# Side-chain changes in a minibinder against an Arthrobacter solute-binding protein

A lone arginine stood out among the aspartates and glutamates of the binding site on the target, an Arthrobacter solute-binding protein family 3/N-terminal domain-containing protein. The binder was a 78-residue, two-helix miniprotein. All structures and effects described here came from computational prediction, and none was measured.

Target sequence: MRVYGEIVNGSQKTLILALAMLLLLSACGGNYPADPYGTLQRATGGSLRVGVAQNEPFTSVVGSRPSGLEVDLIREYAERIGAEVQWETDGEDDLMEELSHGELDVVIGGITEHTPWKTEVGLTNPYATTTNAGGEQEKHVLAIRKGENAFLMDLERFLEGKELPI

Starting binder: SLIELIKTAFHIVYLQNKLVAARRNLRKLLGLREANRGGSGQIRREIEEDIQAAKRKIQRLKRRIARAKAKYARLAAQ

Computed backbone of the complex, before any changes:
């Protein structure tokens, strides 16, 4: 019966596709921290997509090009991993939404560990501390896509080697 | 919930308005490129970078709108 033949062929094609997808996942095997979306591997020697929100002196987007302490830090990191930086400027909430959905790799803008986005994005360990107007210390972080642990570790290792004038 | 459905609808309108503004900005930049054909190489390179950033923003907004519309459809089906 031709109907049985097509059903068997469809099931075999589905099984072959499923096995091919499983083999592709296994090809990424080995003992490494997971980047479920491959951020570190893709950005190394490629492009680093960075969202910049206005927050002087950490970042400034009022000129023709982004500038500031965190912009300089990102440029240095990108040079280290051989990446070109694609800068995107917007409001913090729009950037964080984009980051959480993988449209960006990093968001900067004087973000602190008390950011309201900490359940939606990944945060580095604090790289610097400042004192706010109320006399409270603020611990500054960079935001990345949640779950990109190899990228996070590489970025944190770079940050640990830096002393910033703040 | 009805509240979440309404919030999603407003978010779609917000993003659609951002897309209109982003397209207007790209048109402005394309005009600026034409006006600066005889300008310095640095100025022309900066304009081209701004054009590429504007194009990327438009594509991201299209994807954000698509995701928000899909969310709206799921909530409306409940």
């Amino acid at each position: 019966m031709r109907v049985y033949g097509e059903i068997v062929n469809g099931s075999q094609k589905t099984l072959i596709l499923a096995l091919a997808m499983l083999l592709l996942l296994s090809a990424c095997g080995g003992n490494y921290p997971a980047d479920p979306y491959g951020t570190l591997q893709r950005a190394t020697g490629g492009s680093l997509r960075v969202g910049v929100a206005q927050n002087e002196p950490f970042t400034s987007v009022v000129g023709s090009r982004p500038s500031g302490l965190e912009v300089d830090l990102i440029r240095e990191y990108a040079e280290r991993i051989g990446a070109e930086v694609q800068w995107e400027t917007d409001g913090e909430d729009d950037l964080m939404e984009e980051l959480s959905h993988g449209e960006l790799d990093v968001v900067i803008g004087g973000i602190t560990e008390h950011t309201p986005w900490k359940t939606e994005v990944g945060l580095t360990n604090p790289y610097a501390t400042t004192t706010n107007a109320g006399g409270e210390q603020e611990k500054h972080v960079l935001a990345i896509r949640k779950g990109e642990n190899a990228f996070l570790m590489d970025l944190e290792r770079f940050l640990e080697g830096k002393e910033l004038p703040i | 919930s009805l509240i979440e459905l309404i919030k999603t609808a407003f978010h779609i309108v917000y993003l659609q308005n951002k897309l209109v503004a982003a397209r207007r900005n790209l048109r402005k930049l394309l005009g600026l490129r034409e006006a600066n054909r005889g300008g310095s190489g640095q100025i022309r390179r900066e304009i081209e970078e701004d054009i590429q950033a504007a194009k990327r923003k438009i594509q991201r907004l299209k994807r954000r709108i698509a995701r928000a519309k899909a969310k709206y459809a799921r909530l409306a089906a409940q």

The binder's first helix met target D90, D94 and E97, while its second ran from the arginine, R65, past E88 to H101 and E103. Each step mutated the incumbent, the best design up to that point.

## 1. Binder positions 20 and 46

The V20->R and E46->W variant was predicted to bind about as well as the incumbent, which stayed. Position 20 made no lasting target contact. Tryptophan lay against target R65, as glutamate had, but without the backbone hydrogen bond. Binder D50 and R56 gained hydrogen bonds to the backbone of target S64 and W87, respectively, so gains and losses may have balanced.

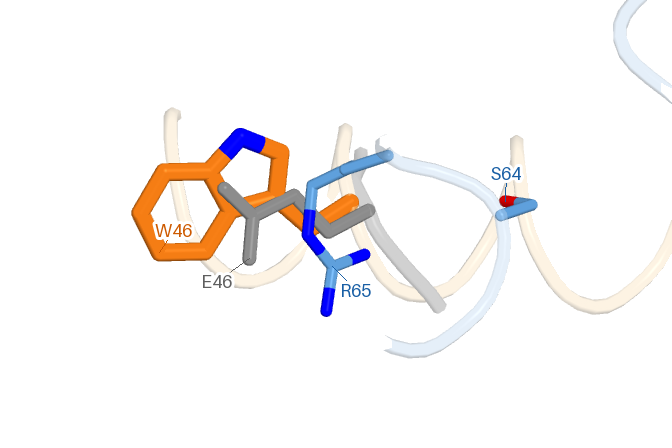
E46->W beside target S64 and R65, with the old side chain gray, the new one orange and target residues blue. Only one of the repeated predictions is pictured each time, with dashes for its possible hydrogen bonds; the text counts only contacts that most of the models share.

## 2. Binder positions 11 and 67

H11->K with R67->L was computed to be unfavorable. Lysine replaced histidine's hydrogen bond to target E97 with a salt bridge. R67 had rested against target H101 and paired with E103, whereas the shorter, uncharged leucine only grazed H101. Either mutation could have been responsible.

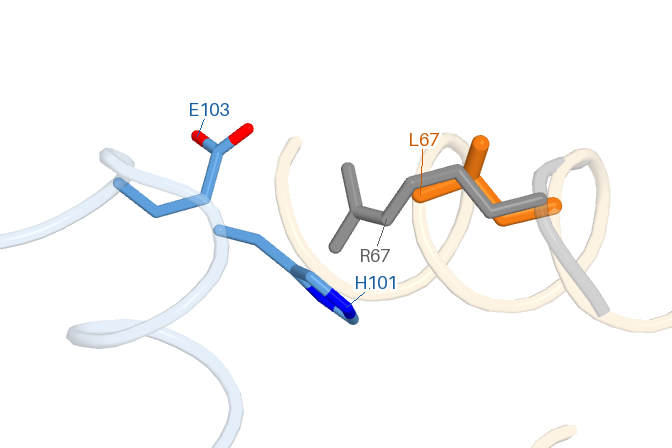
R67->L with target H101 and E103.

## 3. Binder positions 14 and 64

The predicted outcome of Y14->F and R64->N was a large loss of binding. The variant could not be placed reliably on the target. Phenylalanine lacked the hydroxyl with which Y14 had hydrogen-bonded to target D94, and asparagine lacked the charge and reach with which R64 had bridged D94, E97 and E98.

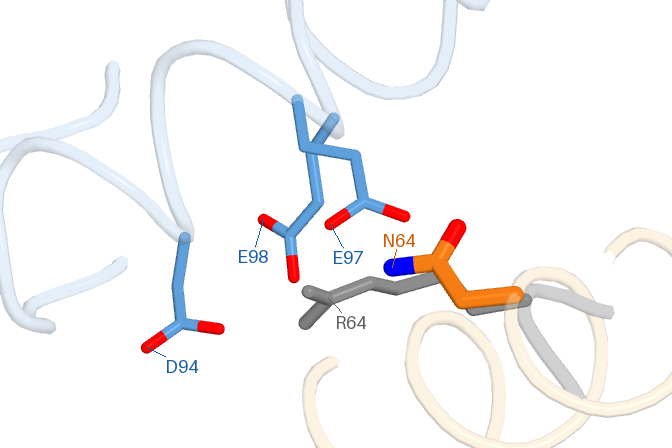
R64->N, laid onto the earlier design's pose, with target D94, E97 and E98.

## 4. Binder positions 46 and 74

E46->W with R74->E was a predicted improvement and became the incumbent. Tryptophan again lay against target R65, where an aromatic ring could plausibly stack on the guanidinium group. Position 74 had no persistent contact before or after. Since tryptophan had brought no net gain in step 1, it could not be credited alone.

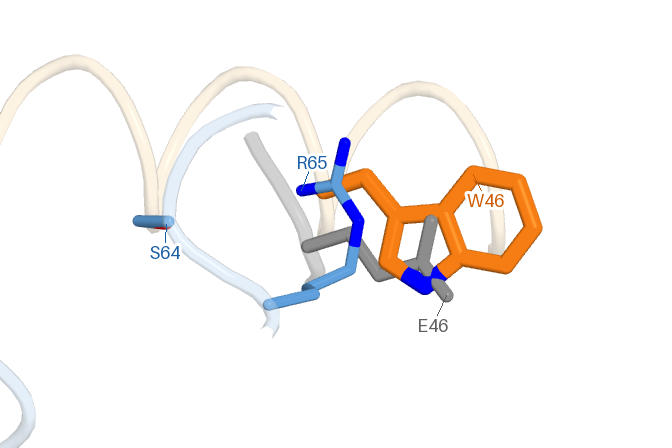
E46->W with target S64 and R65.

## 5. Binder positions 11 and 46

For H11->R and W46->Q, the computed binding was much weaker. Arginine formed a salt bridge with target E97, and glutamine exchanged tryptophan's packing on R65 for a backbone hydrogen bond. Binder E49 gained a salt bridge to R65, but D50 lost its hydrogen bond to target S64 and R56 its close fit against target E88. The new polar contacts apparently did not compensate.

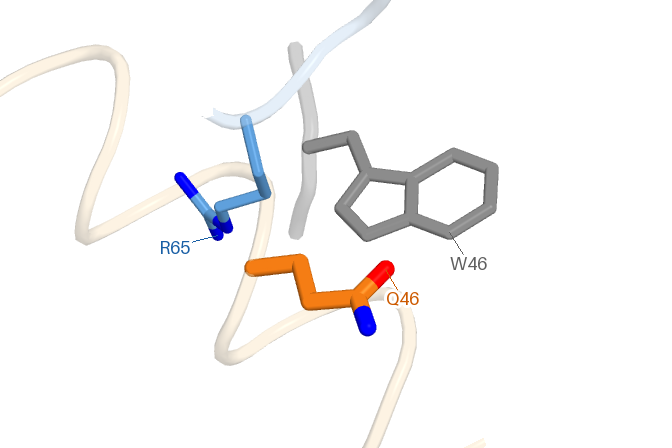
W46->Q with target R65.

## 6. Binder positions 46 and 63

Introducing W46->D and R63->H lowered the predicted affinity. Aspartate stayed against target R65 and added a backbone hydrogen bond, but offered no aromatic face. Histidine, shorter and mostly neutral, only brushed target E103, with which R63 had formed a close salt bridge. Both losses were plausible causes.

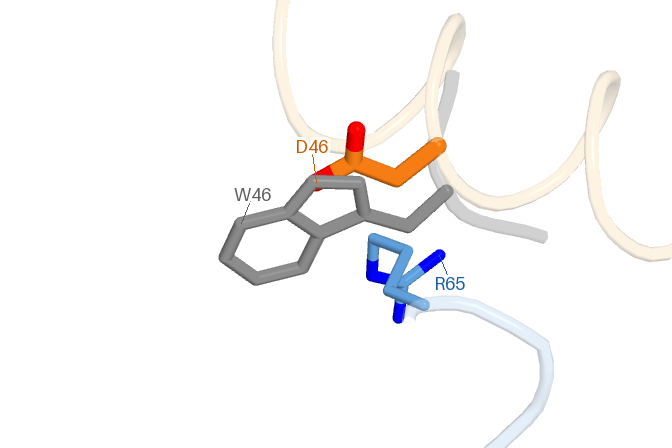
W46->D with target R65.

## 7. Binder positions 11 and 55

The H11->K and K55->E variant was modelled as a weaker binder than the incumbent. Lysine again paired with target E97, position 55 stayed clear of the target, and binder R60 lost its contact with target E103. A salt bridge from position 11 had now repeatedly accompanied a decline, though always with a second mutation.

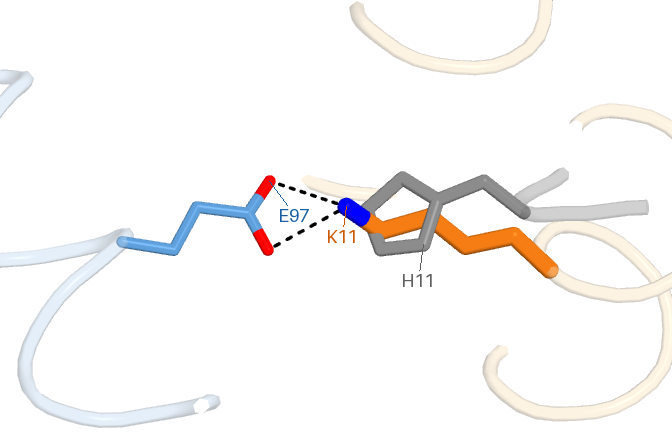
H11->K with target E97.

## 8. Binder positions 64 and 67

R64->K with R67->Y was predicted to be strongly unfavorable, and no trustworthy binding arrangement emerged. Lysine kept the charge but lacked the broad guanidinium group that had served target D94, E97 and E98 together. Tyrosine removed the charge facing target E103. Positive charge at position 64 was thus not enough to preserve binding in this model.

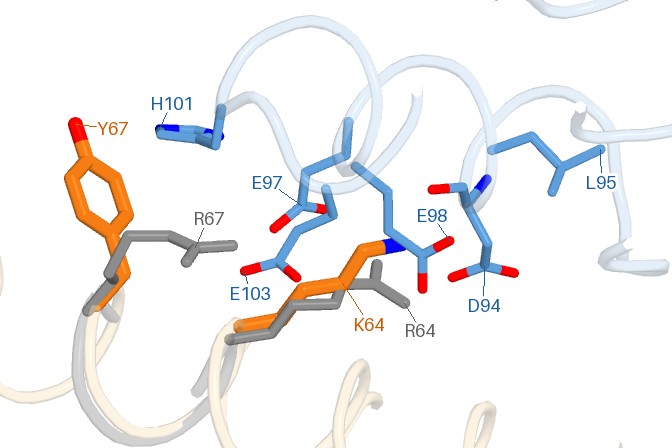
R64->K and R67->Y, laid onto the earlier design's pose, with target D94, L95, E97, E98, H101 and E103.

## 9. Binder positions 9 and 48

The computed outcome of A9->G and E48->A was a gain in binding, and both were carried forward. Neither position, one on each helix, engaged the target before or after. Removing a negative charge may have suited the acidic site, but the contacts did not explain the result.

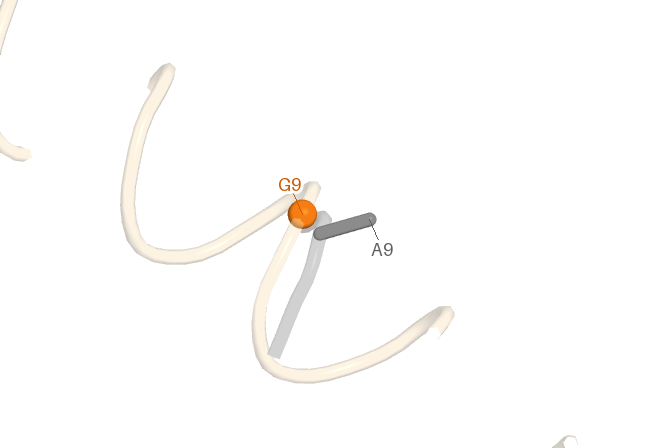
A9->G, with no target residue close enough to be drawn.

## 10. Binder positions 13 and 32

V13->K with L32->E improved on the incumbent in the prediction and replaced it. Both mutations exchanged hydrophobic residues for charged ones on the first helix, without forming lasting target contacts. Any benefit was presumably indirect.

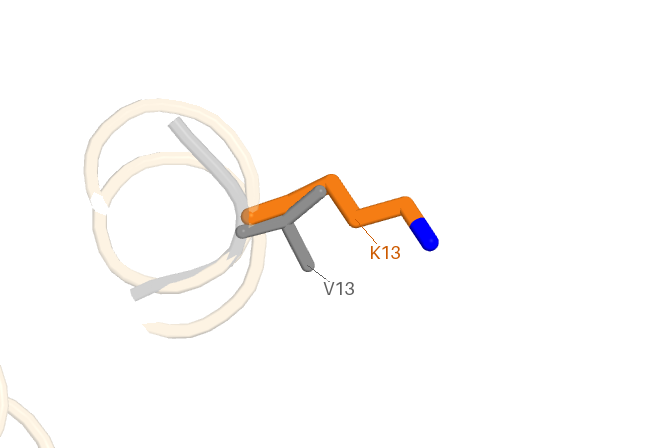
V13->K, with no target residue close enough to be drawn.

## 11. Binder positions 56 and 57

For R56->K and K57->Q, the computed binding was far weaker, and the variant's position on the target was uncertain. R56 had lain along target Q86 and E88, pairing with the latter, while K57 had bound D90 and the T89 backbone. Shortening one side chain and neutralizing the other probably loosened the hold on this strand and loop.

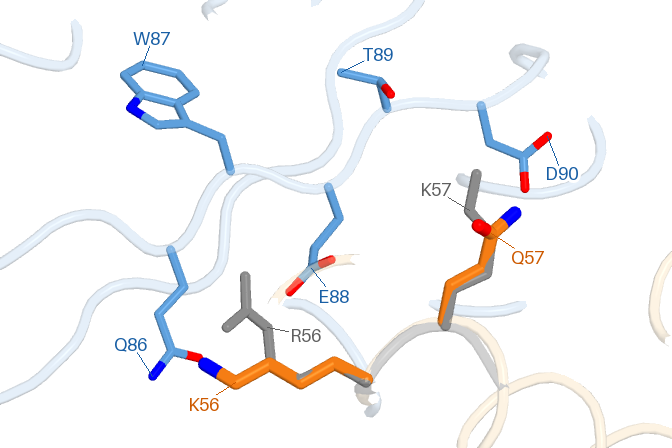
R56->K and K57->Q, laid onto the earlier design's pose, with target Q86, W87, E88, T89 and D90.

## 12. Binder positions 50 and 57

Introducing D50->N and K57->Q sharply lowered the predicted affinity. Position 50 remained in marginal contact with target S64. Glutamine lost both the salt bridge to target D90 and the hydrogen bond to the T89 backbone. With step 11, this pointed to K57, although its mutation was never tested alone.

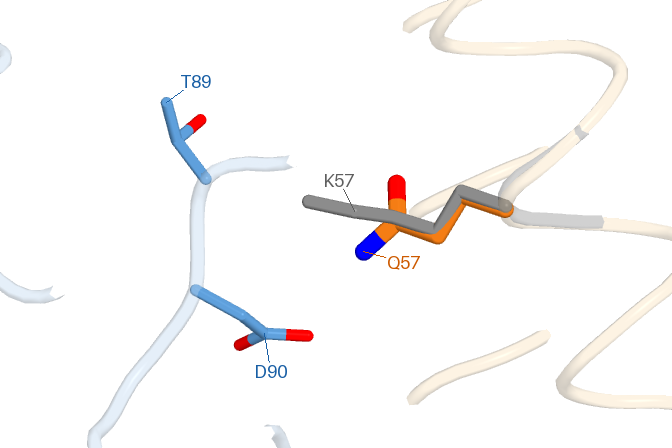
K57->Q with target T89 and D90.

## 13. Binder positions 11 and 14

The H11->Q and Y14->R variant was predicted to be a much weaker binder. Glutamine let go of target E97, and arginine replaced tyrosine's hydrogen bond and packing on D94 with a salt bridge. Binder K18, K57 and R60 also lost contacts with target D94, T89 and E103, respectively, suggesting a wider disturbance.

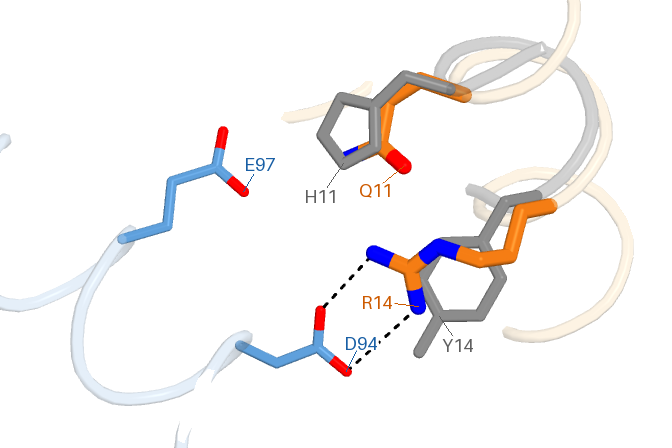
Y14->R and H11->Q with target D94 and E97.

## 14. Binder positions 11 and 14

H11->F with Y14->K was computed to be strongly unfavorable. Phenylalanine leaned on target E97 without histidine's hydrogen bond, and lysine paired with D94. Although binder R67 gained a salt bridge to E97, K18 and K57 lost the same contacts as in step 13, and R60 loosened from target E98. The tyrosine ring may have helped seat the helices.

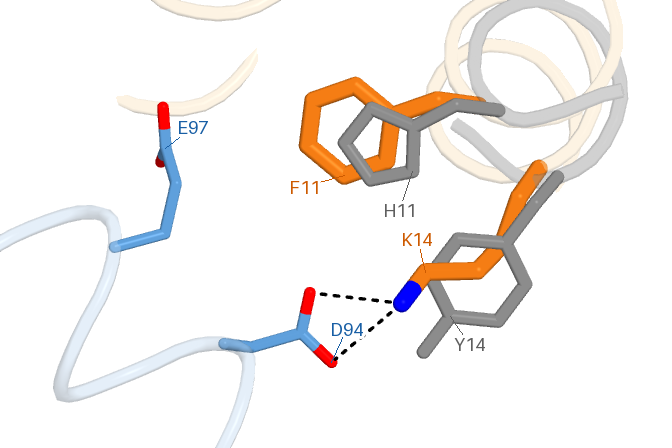
Y14->K and H11->F with target D94 and E97.

## 15. Binder positions 53 and 60

The predicted outcome of A53->P and R60->V was a large loss of binding. Proline lost alanine's slight contact with target W87 and E88 and may have distorted the helix. Valine still touched target E98 and E103 but could not reproduce arginine's salt bridges to E88 and E98. Binder R56 gained a hydrogen bond to the E103 backbone, but loosened from E88 and approached the like-charged target R49.

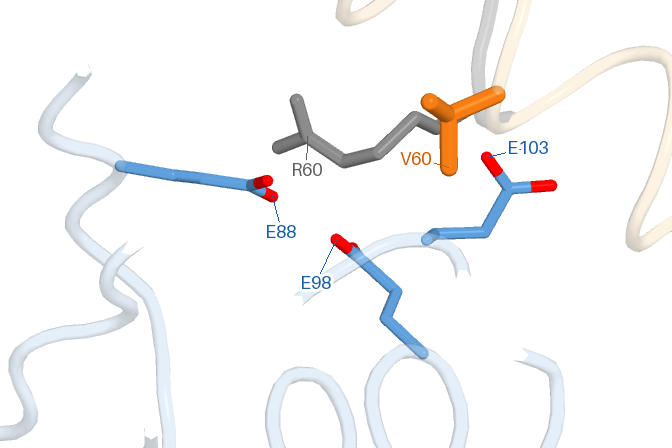
R60->V with target E88, E98 and E103.

## 16. Binder positions 14 and 56

Y14->R with R56->E was a large predicted regression from the incumbent. R14 again paired with target D94, while binder K18, K57 and R60 lost the same contacts as in step 14. Glutamate at 56 only skimmed target Q86 and gave up the salt bridge to E88, which would be expected to repel it.

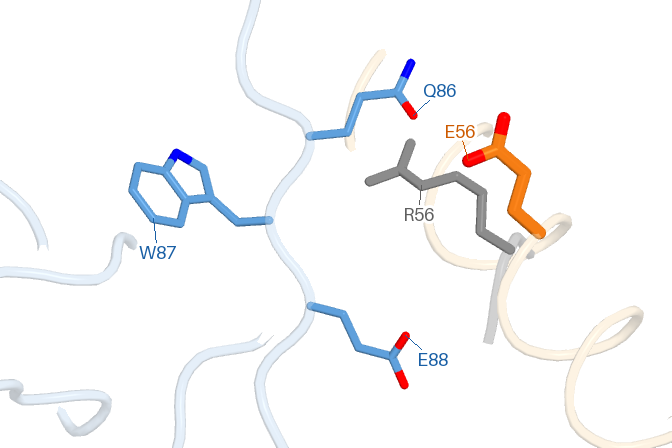
R56->E with target Q86, W87 and E88.

## What the predictions favored

The best design was the incumbent from step 10, carrying A9->G, V13->K, L32->E, E46->W, E48->A and R74->E. It was predicted to bind far better than the start, with a confidently modelled interface.

Final binder: SLIELIKTGFHIKYLQNKLVAARRNLRKLLGEREANRGGSGQIRRWIAEDIQAAKRKIQRLKRRIARAKAKYAELAAQ

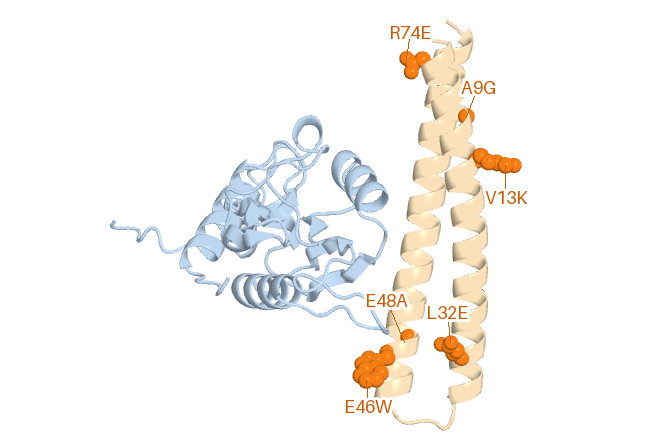
The final complex, with the target pale blue, the binder pale orange and side chains that differ from the start as orange spheres.

Because mutations came in pairs, individual preferences remained inferences. The predictions favored long, positive side chains along the binder's second helix: R56 facing target E88, K57 facing D90, R60 spanning E88 and E98, R64 among D94, E97 and E98, and R63 and R67 at E103. On the first helix, they favored hydrogen-bonding rings, H11 at target E97 and Y14 at D94, beside the K18 salt bridges to D90 and D94. Target R65 was best served by binder W46, with E49 supplying the opposite charge.

The predictions disfavored shortening, neutralizing or reversing the second helix's positive contacts, placing proline within that helix, and trading the rings at positions 11 and 14 for further positive charge. They favored keeping these contacts intact and varying positions outside the interface, where all but one of the retained mutations lay.